Our target was the bacterial RQC P-site tRNA stabilizing factor, or possibly one domain of it: MRLDKFLQLTGLIKRRTLAKELCDAGRVKVNGKVAKPATEIRVGDLIEGEVGWERWEVRVLQIPKGSVPSNRRSEFVEVIRQERISLWEEI

We started from this 86-residue minibinder: SLEYYQDELSRILKALFMAESKEEVRRIRDEGIAILEELGSPEVTQEFEDAANEYIASDMTLKDREKYFNIHLEIMKKALRKWLAQ

Predicted complex (target, then binder):
């Protein structure tokens, strides 16, 4: 499955267009390497992402066949690390 | 409470970044204006509206999204600081 589709279906990046842009900007890595939107995702892969307010690192547990509800996301990815960037630290 | 406004402004900030159309940004801008008006600084609320309108006028590329995310965050911080100093 393509990386951009995997990100969309699992809800890690809900907007497929934004997932492609983030990949092209080098904000998404697969197994430690900056990944293209078309990168093939397999079970056991490690995916890292950075968006303006968080960084996350997940391991692929299974490939979805369709959209994954947020309450079932843990069946498809294991969260290894999640760091929220503090928006209000100075307040 | 401070936490309430931080949560509401965080929601607005993230929604502006994630928006896929200019119409969606306009709707979120108007919601953000309403929240910022409650904090009581009309000049800072105008700064937010102006920055949101500049974002609407942009190409909304990832660079634009990141630029205006940072601009809106700093304006929101200014609004919170002024509100807390009252």
């Amino acid at each position: 499955m393509r990386l951009d589709k995997f990100l969309q279906l699992t809800g890690l990046i809900k907007r497929r267009t934004l997932a492609k842009e983030l990949c092209d900007a080098g904000r998404v890595k697969v197994n430690g390497k900056v990944a293209k939107p078309a990168t093939e995702i397999r079970v056991g892969d490690l995916i890292e992402g950075e968006v303006g307010w968080e960084r996350w690192e997940v391991r692929v547990l299974q490939i979805p066949k369709g959209s994954v509800p947020s309450n079932r996301r843990s069946e498809f990815v294991e969260v290894i690390r999640q760091e929220r960037i503090s928006l209000w630290e100075e307040i | 409470s401070l936490e309430y406004y931080q949560d509401e402004l965080s929601r607005i900030l993230k929604a502006l970044f994630m928006a896929e159309s200019k119409e969606e940004v306009r709707r979120i801008r108007d919601e953000g204006i309403a929240i910022l008006e409650e904090l009581g600084s009309p000049e800072v609320t105008q700064e937010f509206e102006d920055a949101a309108n500049e974002y609407i006028a942009s190409d909304m590329t990832l660079k634009d999204r990141e630029k205006y995310f940072n601009i809106h965050l700093e304006i929101m911080k200014k609004a919170l600081r002024k509100w807390l100093a009252q």

At the site, the binder's first and fourth helices lay against a largely hydrophobic surface formed by the target's L18, L22, V51, W53, L87, W88 and I91. The target's R15, R27 and E90 supplied charged partners.

All the structures and effects on binding here came from a prediction model, and none from a laboratory test. Each candidate was built on, and compared with, the parent sequence, meaning the best design up to that point.

We began with S10T+F17M+M18E, which in terms of predicted binding was an improvement over the parent sequence. All three mutations sat in the first helix. T10 kept serine's hydrogen bond to the target's W88. M17 held on to the target's W53 but gave up phenylalanine's contacts with L18 and V51, while E18 traded the target's L18 for its K14 and stayed against W53. The binder's E20 also gained a backbone hydrogen bond to the target's T17. We could not divide the credit from this candidate, and all three were carried forward.

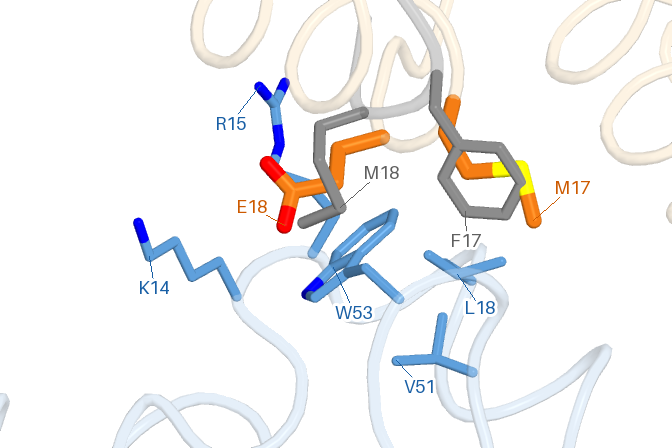
M18E and F17M, with old side chains in gray, new ones in orange, and the target's K14, R15, L18, V51 and W53 in blue. In every panel, a dashed line is a polar contact in that particular model; the discussion ignores those that don't recur across predictions.

With M17L on the binder, predicted binding went down against the parent sequence. Leucine still touched the target's W53, but the binder's E20 lost its hold on the target's T17. Perhaps a branched side chain fitted here less easily than flexible methionine.

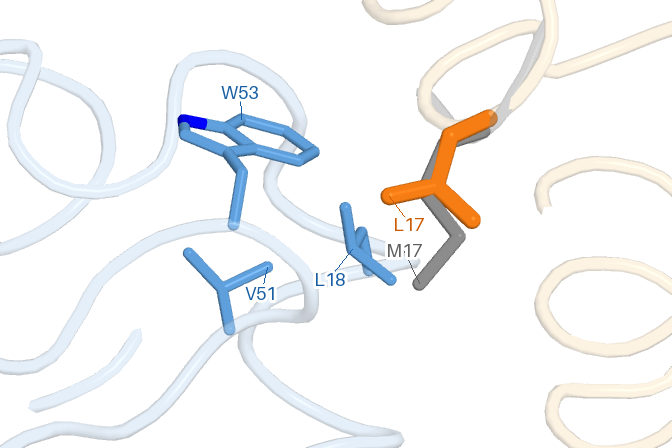
M17L beside the target's L18, V51 and W53.

Compared with the parent sequence, the binder carrying E66K showed a large loss of predicted affinity. In the fourth helix, E66 had formed a salt bridge with the target's R27. Lysine put a positive charge beside that arginine, so attraction presumably became repulsion.

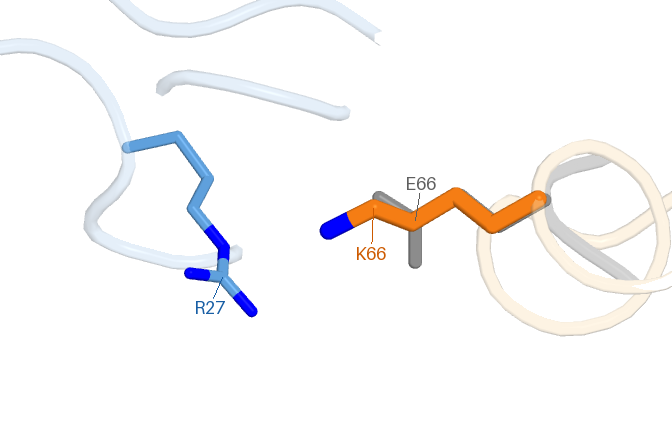
E66K with the target's R27.

Carrying L13Y, the binder formed a much weaker modelled interaction than the parent sequence did. From the first helix, L13 had rested on the target's W88. Tyrosine met L87 instead, and the binder's F69 lost its own contact with L87, suggesting that the larger ring crowded its neighbors.

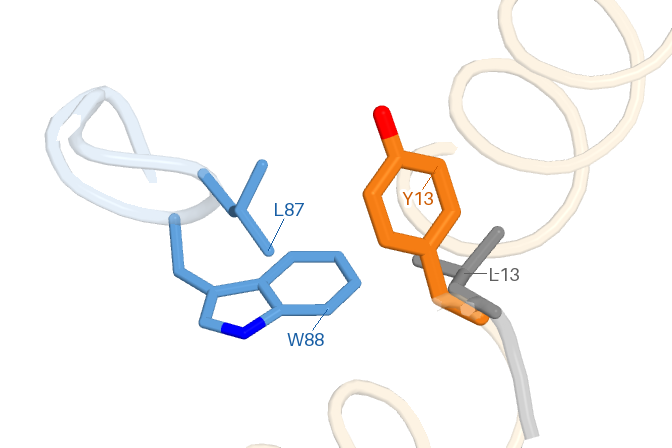
L13Y near the target's L87 and W88.

When we put R65I into the binder, predicted affinity fell. This fourth-helix arginine had paired with the target's E21, whereas isoleucine lay against the target's L18 and W53. New backbone hydrogen bonds appeared nearby, but the binder's L13 came off W88 and its K14 came off W53. The gains apparently did not cover the lost salt bridge and disturbed packing.

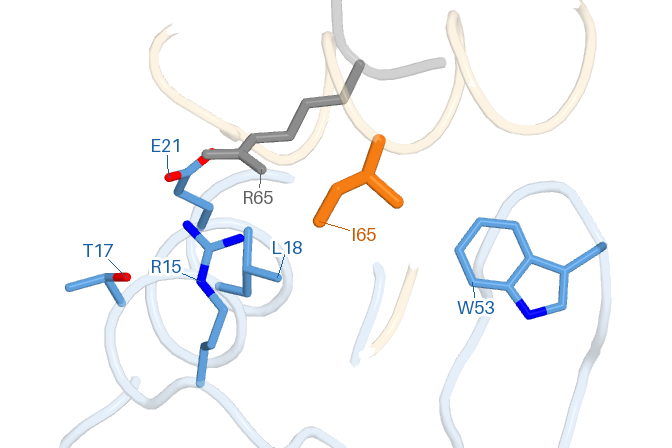
R65I among the target's R15, T17, L18, E21 and W53.

For computed binding, F69V was a step backward from the parent sequence. The phenylalanine, in the fourth helix, had spanned the target's W53 and L87. Valine reached only W53, and the binder's M17 and E18 both lost touch with that tryptophan. The large ring probably helped hold this cluster together.

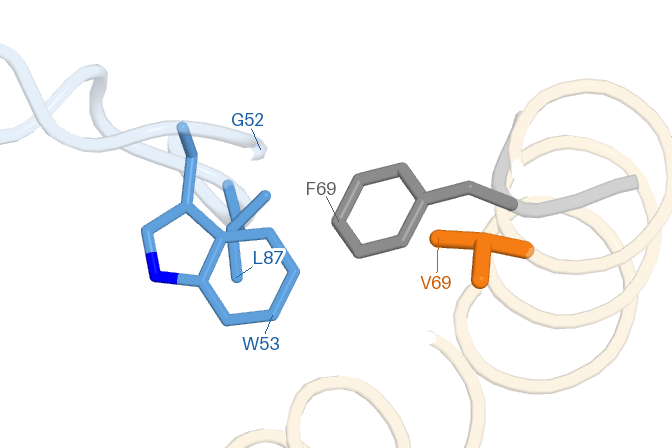
F69V facing the target's G52, W53 and L87.

With L62Y, predicted binding went up against the parent sequence. Early in the fourth helix, leucine had touched the target's E21 and L22. Tyrosine kept both, extended to L18, A25 and R27, and added a backbone hydrogen bond to E21. The binder's M17 also reached the target's L18. The ring seemed to cover surface that leucine had left open, enough to outweigh losing the salt bridge from the binder's R65 to E21. This candidate became the parent sequence.

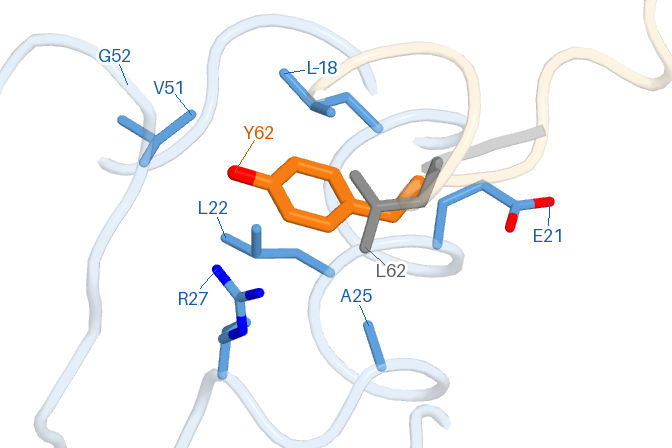
L62Y with the target's L18, E21, L22, A25 and R27.

Relative to that new parent sequence, the binder carrying Y5F showed essentially no change in predicted affinity. Neither ring at this first-helix position made lasting contact with the target, so removing the hydroxyl probably had little to disturb. We kept tyrosine.

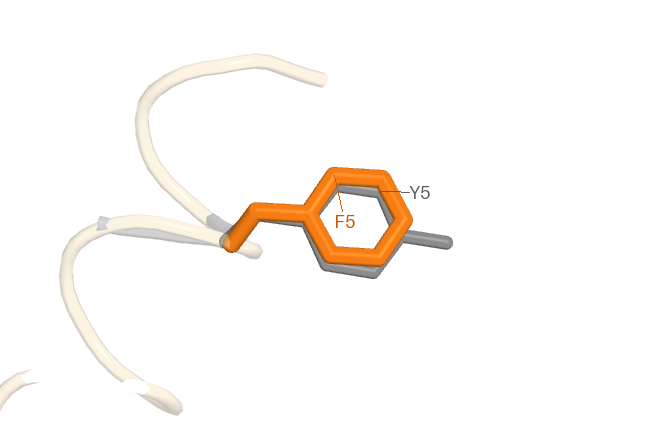
Y5F, with no target residue close enough to be drawn.

Carrying E18M, the binder made a far weaker computed interaction than the parent sequence. Glutamate had lain against the target's K14, R15 and W53. The restored methionine touched L18 and W53 and made a backbone hydrogen bond to R15, but the binder's E20 lost its hydrogen bonds to the target's T17, and its M17 left L18. An acid likely suited this positive patch, hinting that M18E had contributed to the earlier gain.

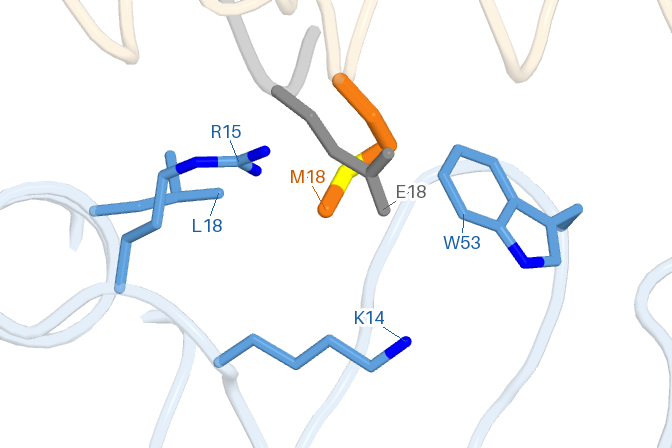
E18M beside the target's K14, R15, L18 and W53.

When L13M went into the binder, modelled affinity dropped. Methionine touched the target's W88 just as leucine had, so the contacts did not explain the loss. Leucine had now fared better than both a bulkier and a more flexible replacement.

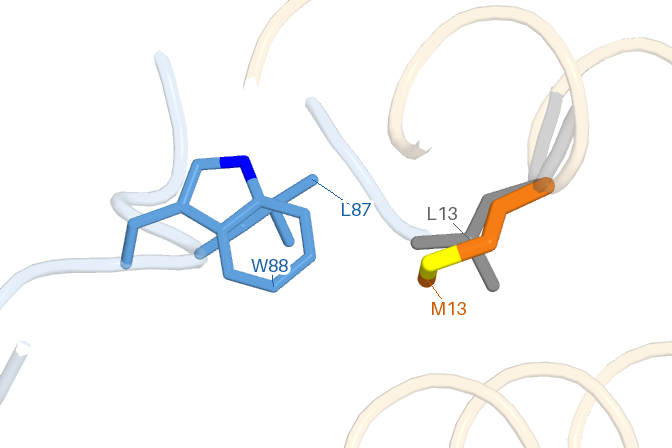
L13M near the target's L87 and W88.

In terms of predicted binding, E24A was a long step backward from the parent sequence. From the second helix, E24 had formed a salt bridge with the target's R15, and alanine made no lasting contact. The binder's E18 also came away from R15, and its E20 lost the hydrogen bonds to the target's T17. That suggested the salt bridge supported a wider polar network.

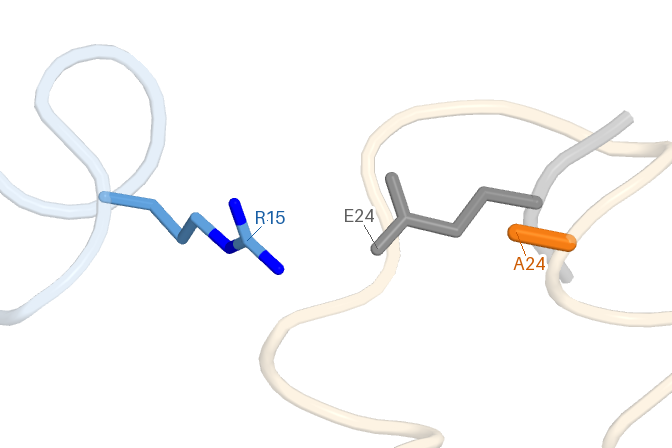
E24A with the target's R15.

With E18A+E24W+M60H on the binder, computed binding was far below that of the parent sequence. A18 had only a backbone hydrogen bond to the target's R15, and W24 formed nothing in place of the salt bridge. In a loop, M60 had grazed the target's E21, and histidine made no stable contact. The binder's E20 again lost its hydrogen bonds to T17. Removing both acids was a plausible cause, though the mutations could not be separated.

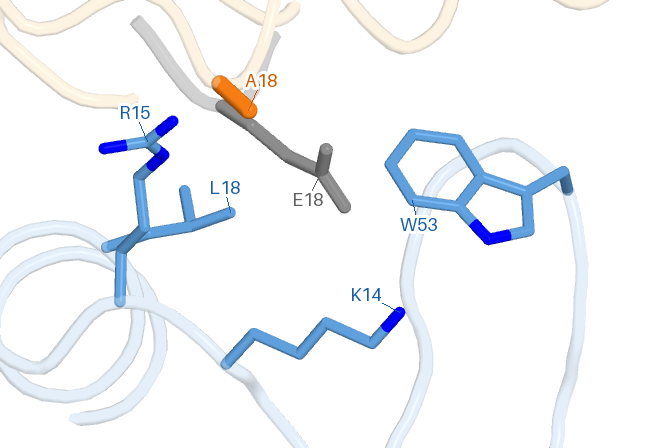
E18A among the target's K14, R15, L18 and W53.

Against the parent sequence, the binder carrying Q6I showed a gain in predicted affinity. Both glutamine and isoleucine, near the start of the first helix, rested on the target's W88, so the contacts alone gave no reason. A nonpolar side chain may simply have been a better partner for the tryptophan ring. We carried I6 forward.

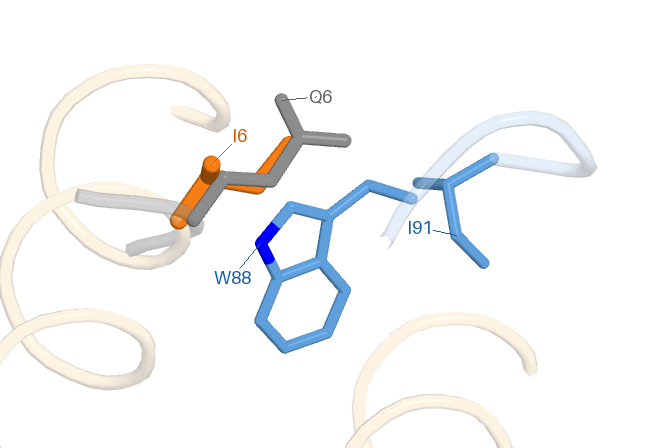
Q6I beside the target's W88 and I91.

Carrying E24R, the binder formed a modelled interaction much weaker than that of the parent sequence. The salt bridge to the target's R15 disappeared, as did the hydrogen bonds from the binder's E20 to T17, although the binder's R65 paired with the target's E21 again. Since alanine had also cost heavily, the missing acid was a likelier explanation than charge repulsion alone.

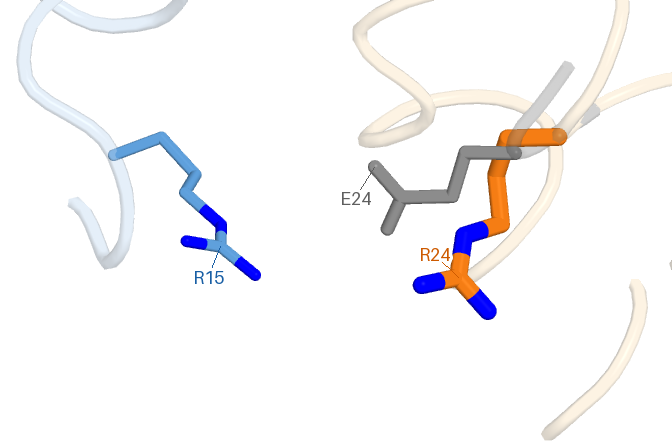
E24R with the target's R15.

When we introduced T61N, predicted affinity held about level. This loop position only brushed the target's E21, with either threonine or asparagine, so exchanging small polar side chains seemed to matter little. The parent sequence stayed as it was.

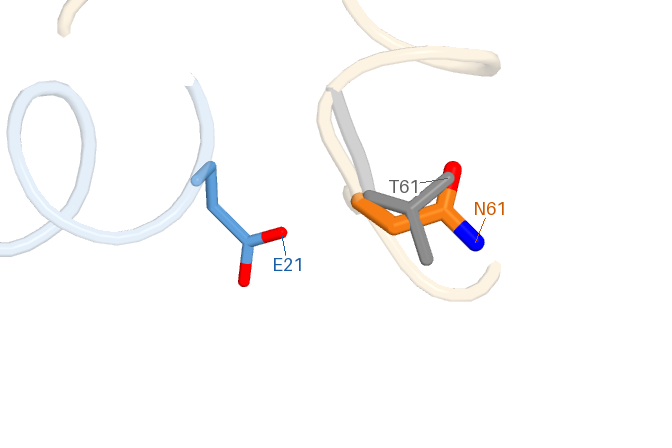
T61N near the target's E21.

For predicted binding, T10E+T61N+M76F was a step down from the parent sequence. E10 kept the hydrogen bond to the target's W88 and added packing against L87 and W88. In the fourth helix, F76 lay on W88 as methionine had, and N61 still only skimmed the target's E21. Because T61N alone had been neutral, suspicion fell on the other mutations, but the contacts did not reveal the cause.

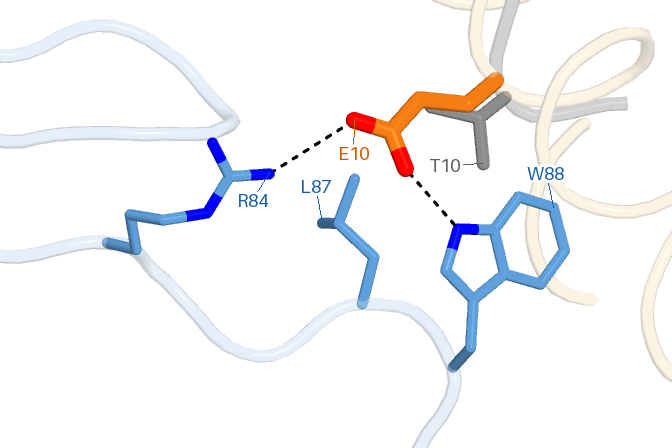
T10E beside the target's R84, L87 and W88.

The best design overall therefore carried Q6I+S10T+F17M+M18E+L62Y. It was predicted to bind far better than the starting design, with a confidently modelled interface: SLEYYIDELTRILKALMEAESKEEVRRIRDEGIAILEELGSPEVTQEFEDAANEYIASDMTYKDREKYFNIHLEIMKKALRKWLAQ

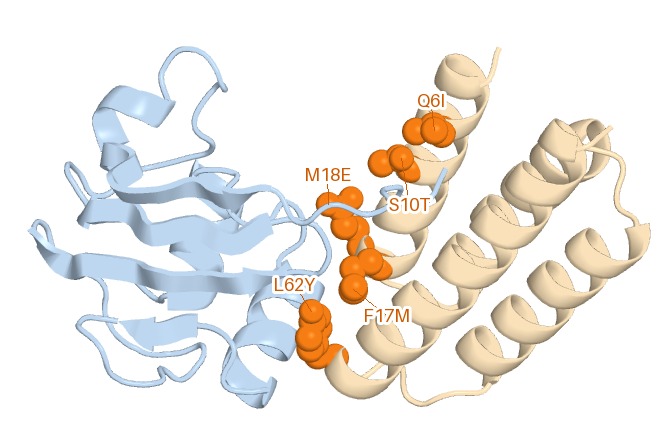
The whole final complex, with the target in pale blue, the binder in pale orange, and side chains that differ from the start as orange spheres.

So what did this target want from a binder? The predictions favored nonpolar side chains around its W88 and I91, including the binder's I6 and L13, with T10 supplying a hydrogen bond. The binder's L2, L9, L73, M76, K77 and L80 also lined that surface, though none was varied alone. At the target's W53, the predictions preferred flexible methionine to leucine at binder position 17, and a large ring to valine at 69. At 62 they favored tyrosine, spread across the target's L18, E21, L22, A25 and R27.

Around the charged edges, they favored acids: the binder's E18 and E24 by the target's K14 and R15, alongside E20 with its hydrogen bonds to T17, and E66 opposite the target's R27. Binder positions 5 and 61 tolerated conservative swaps. What the predictions argued against was removing or reversing the acids at 18, 24 and 66, putting tyrosine or methionine at 13, shrinking 69, or trading the arginine at 65 for isoleucine.